User: The target is a LysR substrate-binding domain-containing protein from Actinomycetes.

Target sequence: MAATEPVRLGYVSWRPPDLTICWVRADDLAAHGLEARLIGADRLFAVSTGTGTSAVPAKDTSVLVDADTATWDSWNRYAEEFARDTGARVVRVDDGGIIGPAFFDHVRRLRRPVVNSPKGQTAPVPPDLARRPVVDPAPYWTWALVSRRDETRMAVRAAVEALTRDVGGLGLDAEAAWLPAGDPFRTAG

Starting binder: MSEDDLSEIEEAYLERIIEIAEEYGVEPFEESVDGKLYVRFPPPRDGGEIEEVEIVISSFFSFFS

Computed backbone of the complex, before any changes:
């Protein structure tokens, strides 16, 4: 059970953060006076039955979306756009099976490779399943450092500089990399 | 909240936040609320001008949910 609010001696319980590390859409940035800096990216892989680790075309995959749209809004939006652009199959679930053991149970029942979410990819793949690269295109999930455009606190600006000064290549210039159209880091070309 | 909930990139940025705290000579605080990670830097013991910076790392929340 997670705490519902931060509890610290002498602090007000809830207030907006100074910085957020998250996935974000360009229109959300504009609507809220925010700016974003690209600080990372995850290449997304599929999981399938069997032991083969060969690549799978995006169109031959499934993506899961969860009925709890409040909890899974960002992933659901990403997954639906990926399916629309690539021909991957959307599969709707209601058990939070975007992550955890339930995700792997869906992989077993579906018989098609299932694209894992960036958080889901932190879990080890069970021995009866295989992790496979997705190609044509290769989906990436971007991580942004999000800050207020009108930020004036020097401590916050110093943290932004420290967190962004050594960001290296992220693989997004690969010729088949895919980002959603609303991703602020998608190139126009 | 377990570290198993963080991607490799989220863990790398947690480490950078800790490095910033060490550069300033302070200890960060961490806590988990509703699947978010909060990191705070207290002011230095000598009462310097370094302000607390609150950073949230979230895989599945929008910044404004």
């Amino acid at each position: 059970m997670a705490a519902t609010e931060p509890v610290r001696l002498g602090y007000v319980s809830w207030r907006p953060p100074d910085l957020t590390i998250c996935w974000v859409r360009a229109d959300d940035l504009a609507a809220h006076g925010l700016e974003a800096r690209l600080i990372g990216a995850d290449r997304l892989f599929a999981v399938s039955t069997g032991t083969g680790t060969s690549a799978v075309p995006a169109k031959d995959t499934s993506v899961l979306v969860d009925a709890d749209t409040a909890t899974w809004d960002s992933w659901n939006r990403y997954a639906e756009e990926f399916a629309r652009d690539t021909g991957a199959r959307v599969v709707r679930v209601d058990d939070g099976g975007i992550i955890g053991p339930a995700f792997f149970d869906h992989v077993r029942r579906l018989r098609r490779p299932v694209v894992n979410s960036p958080k889901g990819q932190t879990a080890p793949v069970p021995p009866d399943l295989a992790r496979r690269p997705v190609v044509d295109p290769a989906p990436y999930w971007t991580w942004a450092l999000v800050s207020r455009r009108d930020e004036t606190r020097m401590a916050v600006r110093a943290a932004v500089e420290a967190l962004t000064r050594d960001v290296g290549g992220l693989g997004l210039d690969a010729e088949a990399a895919w980002l959603p159209a609303g991703d602020p880091f998608r190139t126009a070309g | 909240m377990s570290e198993d909930d963080l991607s490799e990139i989220e863990e790398a940025y947690l480490e950078r936040i800790i490095e910033i705290a060490e550069e300033y000579g302070v200890e960060p605080f961490e806590e988990s609320v509703d699947g978010k990670l909060y990191v705070r830097f207290p002011p230095p013991r000598d009462g310097g001008e370094i302000e607390e910076v609150e950073i949230v790392i979230s895989s599945f929340f929008s910044f404004f949910s």

Advisor: All structures and binding outcomes here come from computation, not measurement.

User: Binder loop residue S7 only grazes target P118, T122 and W143. Does S7->T make a better binder?

Advisor: Yes, a better one is predicted, and it becomes the parent. T7 rests against target T122, probably helped by its extra methyl group. Binder E3 gains a backbone hydrogen bond to target K119, while binder E23 loses its salt bridge to target R165.

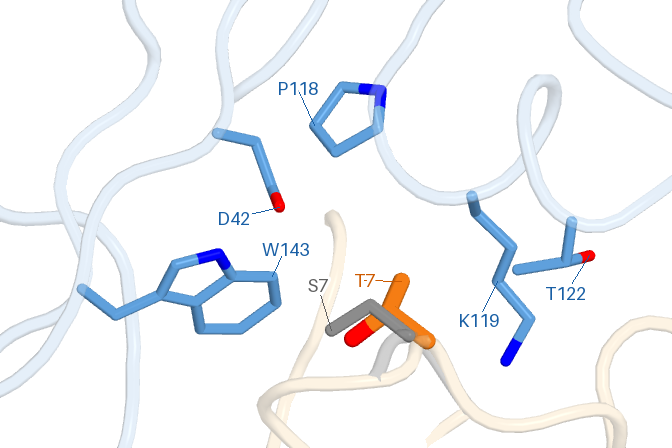
S7->T near target P118, T122 and W143, with the old side chain gray, the new one orange and target residues blue. The close-ups each come from a single predicted structure, whose polar contacts are dashed; the text follows the consensus of the predictions, so the two can differ.

User: V56, in the binder's third strand, touches target P17 and pairs with the backbone of L19 and I21. If built, would V56->L beat the parent?

Advisor: Probably not; it is predicted to fall short. Leucine keeps those contacts and adds target T20, but binder E3's bond to target K119 goes. Valine, branched close to the backbone, may suit the strand better.

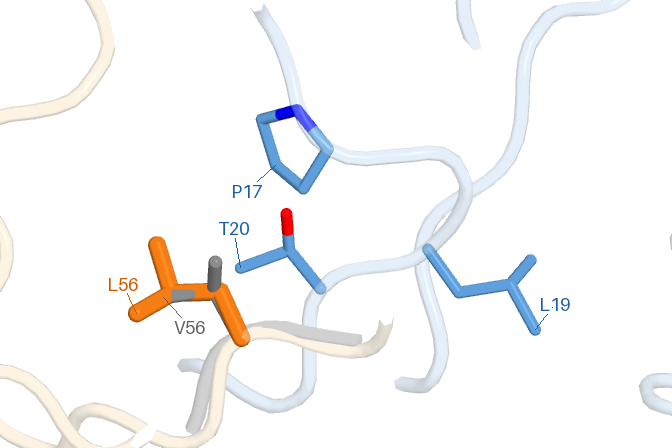
V56->L near target P17, L19 and T20.

User: Y13, on the binder's helix, contacts target I21, I39 and L163 and hydrogen-bonds to I39's backbone. Which binds more tightly, Y13->F or the parent?

Advisor: The parent, by a wide predicted margin. Phenylalanine still meets target I21 and I39 but loses L163 and the hydrogen bond. The missing hydroxyl likely anchors the ring, and binder E23's restored salt bridge does not compensate.

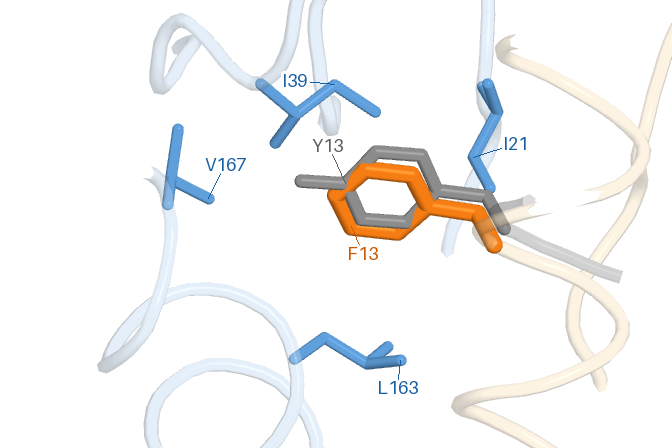
Y13->F near target I21, I39 and L163.

User: Binder helix residue R16 lies against target L163 and hydrogen-bonds to the backbone of A162 and L163. Does R16->E make the binder stick better?

Advisor: No, predicted binding worsens. Glutamate merely brushes target L163. It is shorter and cannot donate hydrogen bonds to backbone carbonyls, which probably explains the loss.

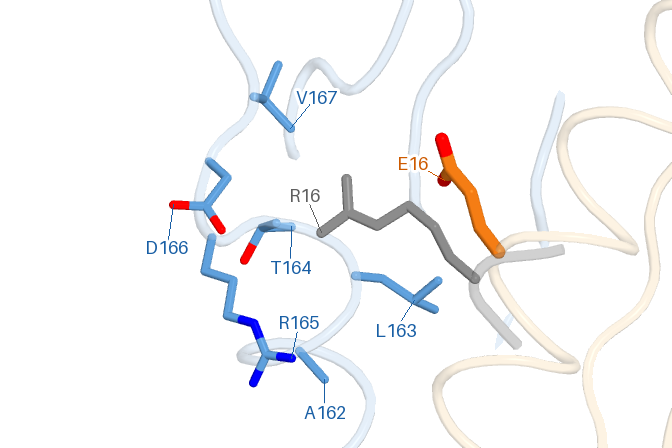
R16->E near target A162, L163 and R165.

User: Back at binder V56, beside target P17 and paired with L19 and I21, does V56->N favor binding or disfavor it?

Advisor: The prediction strongly disfavors it. Asparagine keeps the local contacts and adds target T20, but binder I57 and S58 lose hold of target I21, and binder F60 leaves target W75. Like leucine, it lacks valine's branching, and being polar and a poor strand former may loosen the pairing further.

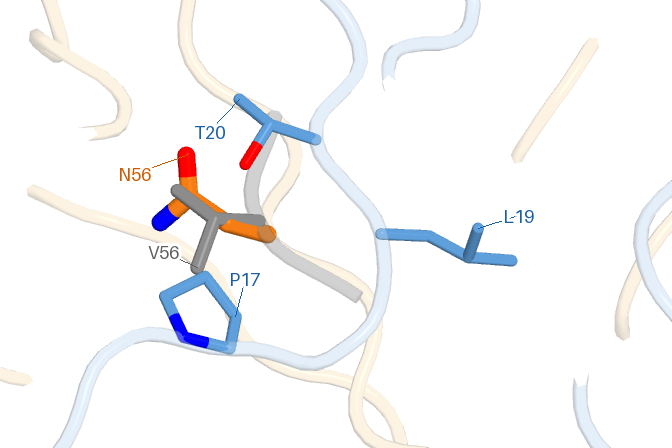
V56->N near target P17, L19 and T20.

User: R40, in the binder's second strand, has no lasting contact with the target. Estimate whether R40->H improves, impairs or maintains binding.

Advisor: It likely impairs it. Histidine just skims target R8 and Y11, while binder F60 trades target W75 for T71. These contacts offer no clear explanation.

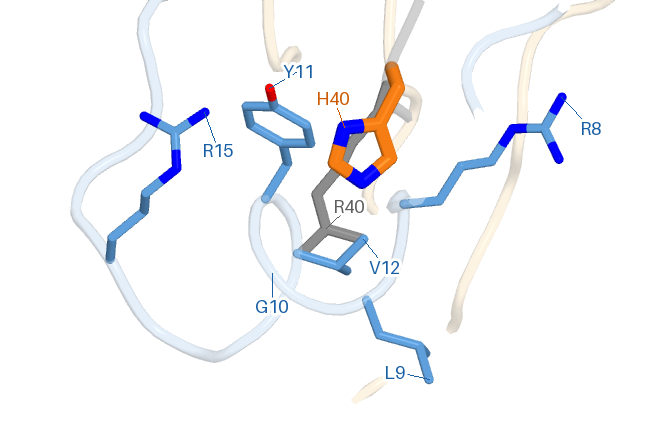
R40->H near target R8 and Y11.

User: Binder S58 pairs backbone to backbone with target I21. Is S58->F an improvement?

Advisor: No, it is predicted to be worse. The pairing holds and the ring meets target T20 and C22, but binder R16 loses its bond to target L163. The bulk may shift how the binder sits.

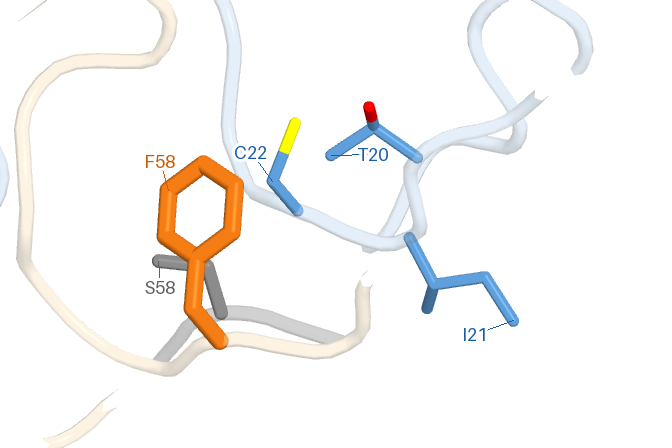
S58->F near target T20, I21 and C22.

User: Binder strand residue I55 nestles against target L19 and I21. Would I55->K outdo the parent?

Advisor: It is expected to fall far short. The variant has no reliably predicted placement, so its contacts are unknown. Burying a charge against these hydrophobic side chains is plausibly costly.

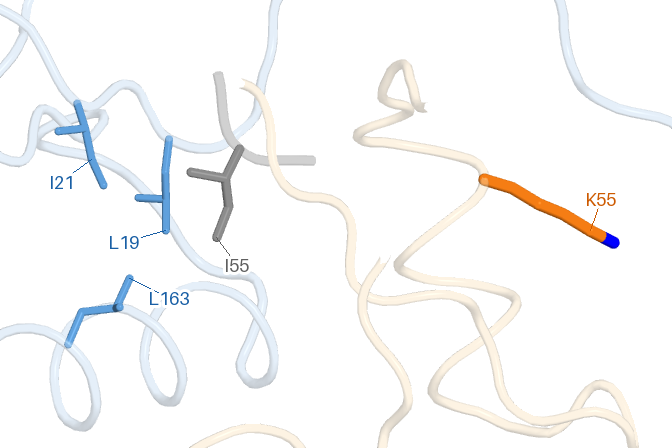
I55->K laid onto the parent's pose, near target L19, I21 and L163.

User: Binder loop residue E52 hydrogen-bonds through its backbone to target R153. Between E52->I and the parent, which holds tighter?

Advisor: The parent does, in the prediction. That bond survives, but binder E3 loses target K119 and binder F60 loses target W75. Nothing in the local contacts accounts for this.

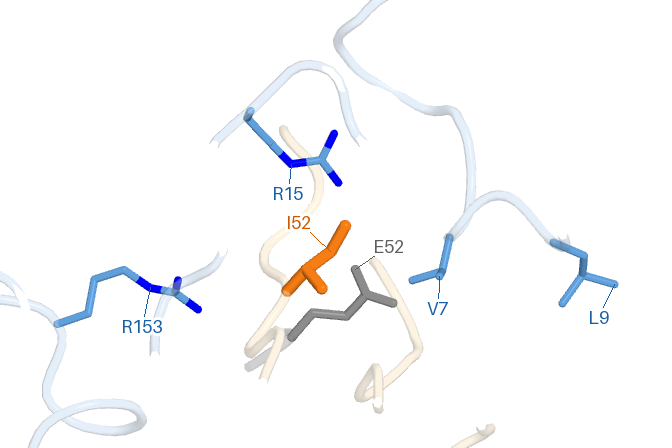
E52->I near target R15 and R153.

User: Binder helix residue I20 touches target A162 and L163. Does I20->F help the binder stick?

Advisor: Yes, predicted binding improves, and this becomes the parent. The ring spreads over target A158, A159 and A162, whose small side chains probably leave room for it. Binder E49 also engages target R153 and M154, which may contribute, although binder E51's salt bridge to R153 and the bonds from binder E3 and R16 to target K119 and L163 go.

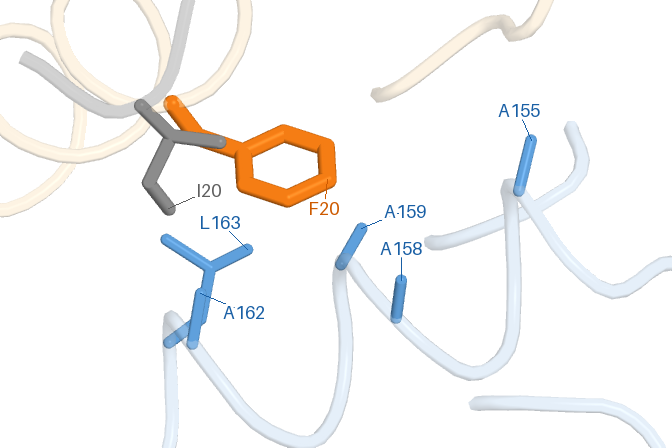
I20->F near target A158, A159, A162 and L163.

User: Binder loop residue E49 now forms a salt bridge with target R153 and a hydrogen bond to M154's backbone. Is E49->R favorable or unfavorable?

Advisor: Unfavorable, by the prediction. Arginine keeps no stable hold on the target, likely because it turns attraction to target R153 into repulsion. A new contact between binder M1 and target A123 does not make up for it.

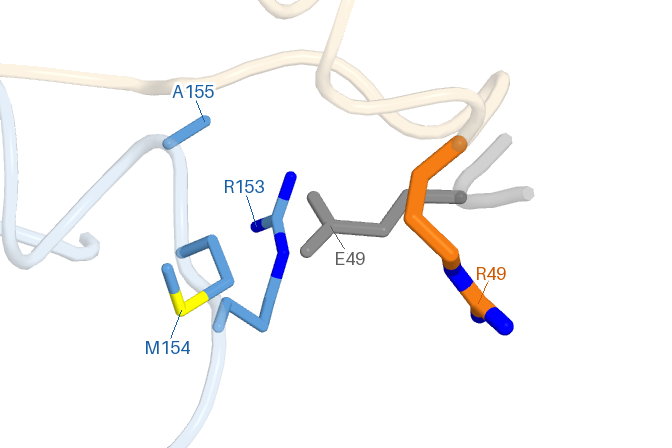
E49->R near target R153, M154 and A155.

User: Binder helix residue E19 makes no persistent target contact. What is your estimate for E19->R?

Advisor: It likely maintains binding, and the parent stays. Arginine does not engage the target either, so charge here seems to matter little. Binder F63 gains a contact with target L34, to no evident benefit.

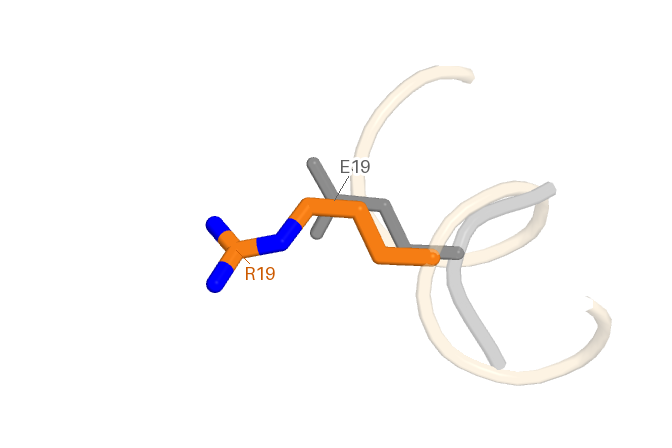
E19->R, with no target residue close enough to be drawn.

User: Binder loop residue P44 lightly brushes target A155. Does P44->G give a better binder?

Advisor: No, a worse one is predicted. Glycine loses that touch, and binder E49 lets go of target R153 and M154. Proline's rigidity may hold the loop where E49 can reach them.

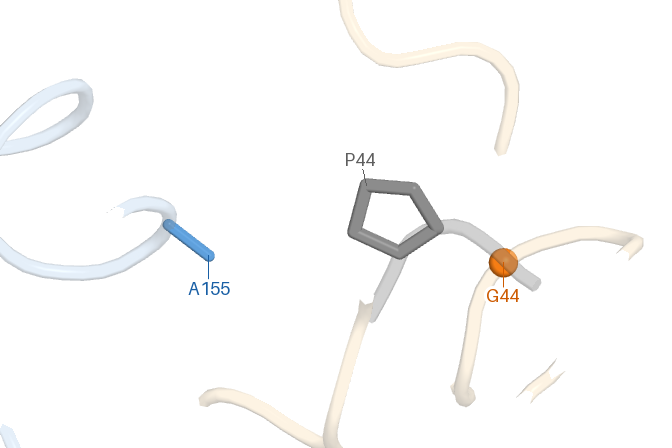
P44->G near target A155.

User: Binder loop residue F60 sits against target W72, W75, S117 and K119. Would F60->E surpass the parent?

Advisor: Most likely, yes, and it becomes the parent. Glutamate contacts target T71, W72 and S74, hydrogen-bonding to S74's side chain and the backbone of D73, S74 and W75. Its carboxylate probably caps exposed backbone NH groups at the start of this helix, which phenylalanine cannot do. Binder S59 trades a bond to target K119 for backbone pairing with W23, and binder T7 and Y38 gain target K119 and V12, respectively.

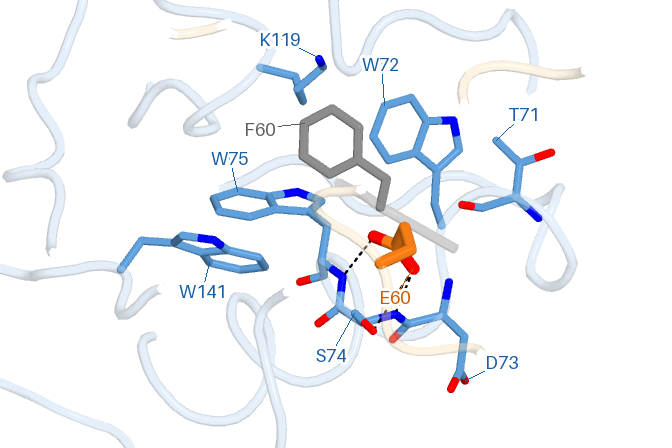
F60->E near target T71, W72, D73, S74 and W75.

User: Returning to binder E52 and its backbone bond to target R153, which binds more tightly, E52->D or the parent?

Advisor: The parent is predicted to. Aspartate keeps that bond and adds a salt bridge to target R15, while binder E51 swaps its backbone bond to target R153 for a salt bridge. However, binder Y38 loses target V12 and binder E54 loses target P17. Since isoleucine also falls short, glutamate may best preserve the loop's arrangement.

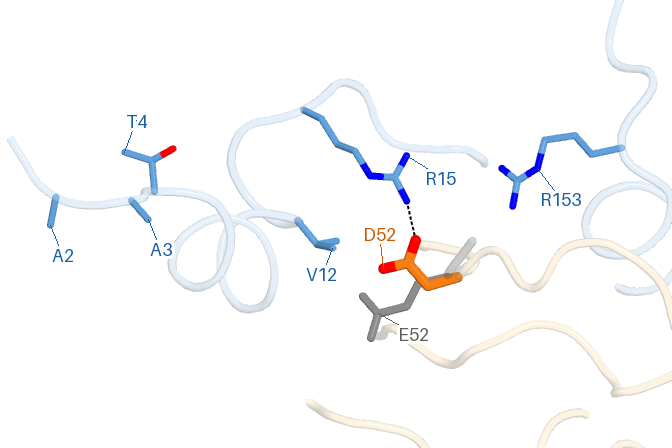
E52->D near target R15 and R153.

User: Binder strand residue E54 touches target P17 and pairs with the backbone of D18 and L19. Does E54->L strengthen binding?

Advisor: No, predicted binding stays roughly level, and the parent is kept. Leucine makes the same contacts, though binder Y38 loses target V12. This position seems to work mainly through its backbone.

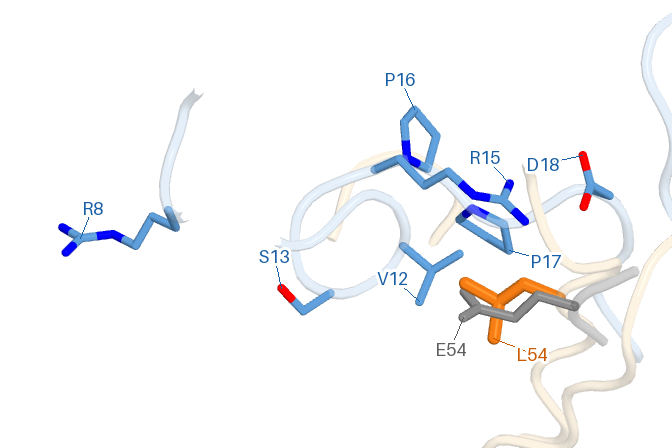
E54->L near target P17 and D18.

User: Binder helix residue I9 lies against target G40, A41 and W143. Does I9->L favor or disfavor binding?

Advisor: Neither, the prediction suggests, so the parent stands. Leucine keeps target G40 and W143 but drops A41, and binder Y38 loses target V12. A similarly sized hydrophobic side chain apparently serves equally well.

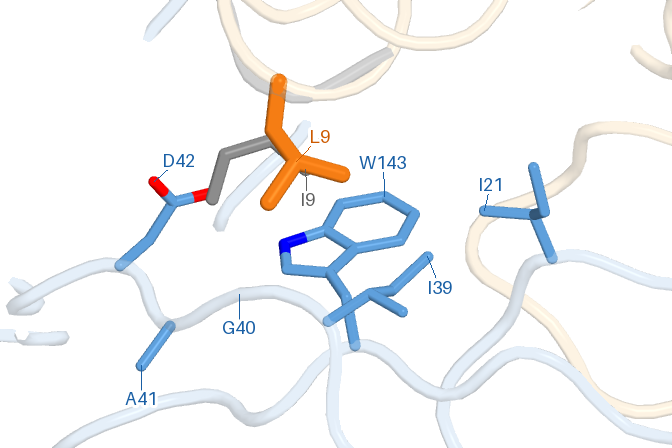
I9->L near target G40, A41 and W143.

User: Which design is best overall?

Advisor: S7->T/I20->F/F60->E, which has a confidently modelled interface and is predicted to bind far better than the start.

Final binder: MSEDDLTEIEEAYLERIIEFAEEYGVEPFEESVDGKLYVRFPPPRDGGEIEEVEIVISSEFSFFS

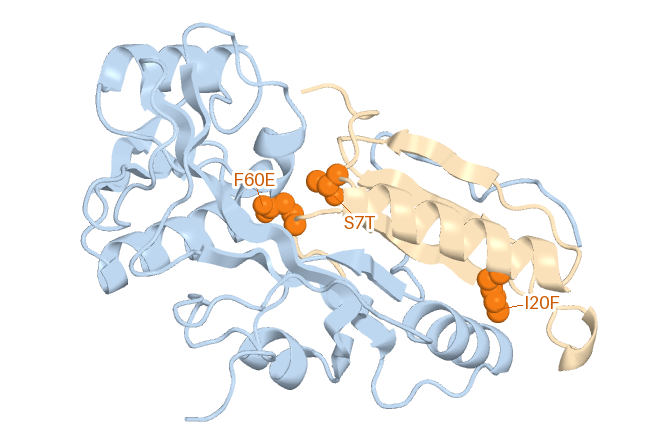
The final complex, with the target pale blue, the binder pale orange and side chains that differ from the start as orange spheres.

User: What does this target want from a binder?

Advisor: The predictions favor a binder strand, residues 54 to 58, paired with the target's backbone from D18 to I21. It does best with hydrophobic I55, branched V56 and small S58, while position 54 accepts glutamate or leucine.

On the binder's helix, they favor Y13 with its hydroxyl on target I39's backbone, R16 donating hydrogen bonds near target A162, an aromatic ring at 20 over the target's alanines, and isoleucine or leucine at 9 against target W143. In the binder's loops, they favor T7 against target T122, acidic E49 at target R153, rigid P44, and E60 at the backbone of target D73 to W75.

They disfavor lysine at binder position 55, asparagine at 56 and phenylalanine at 13 most strongly, followed by charge reversal at 16 or 49, extra bulk at 56 or 58, and glycine at 44. Binder R40 and E52 also outperform the replacements tried, for less clear reasons. Extra contacts alone do not ensure better predicted binding, since several variants gain one locally while losing others elsewhere.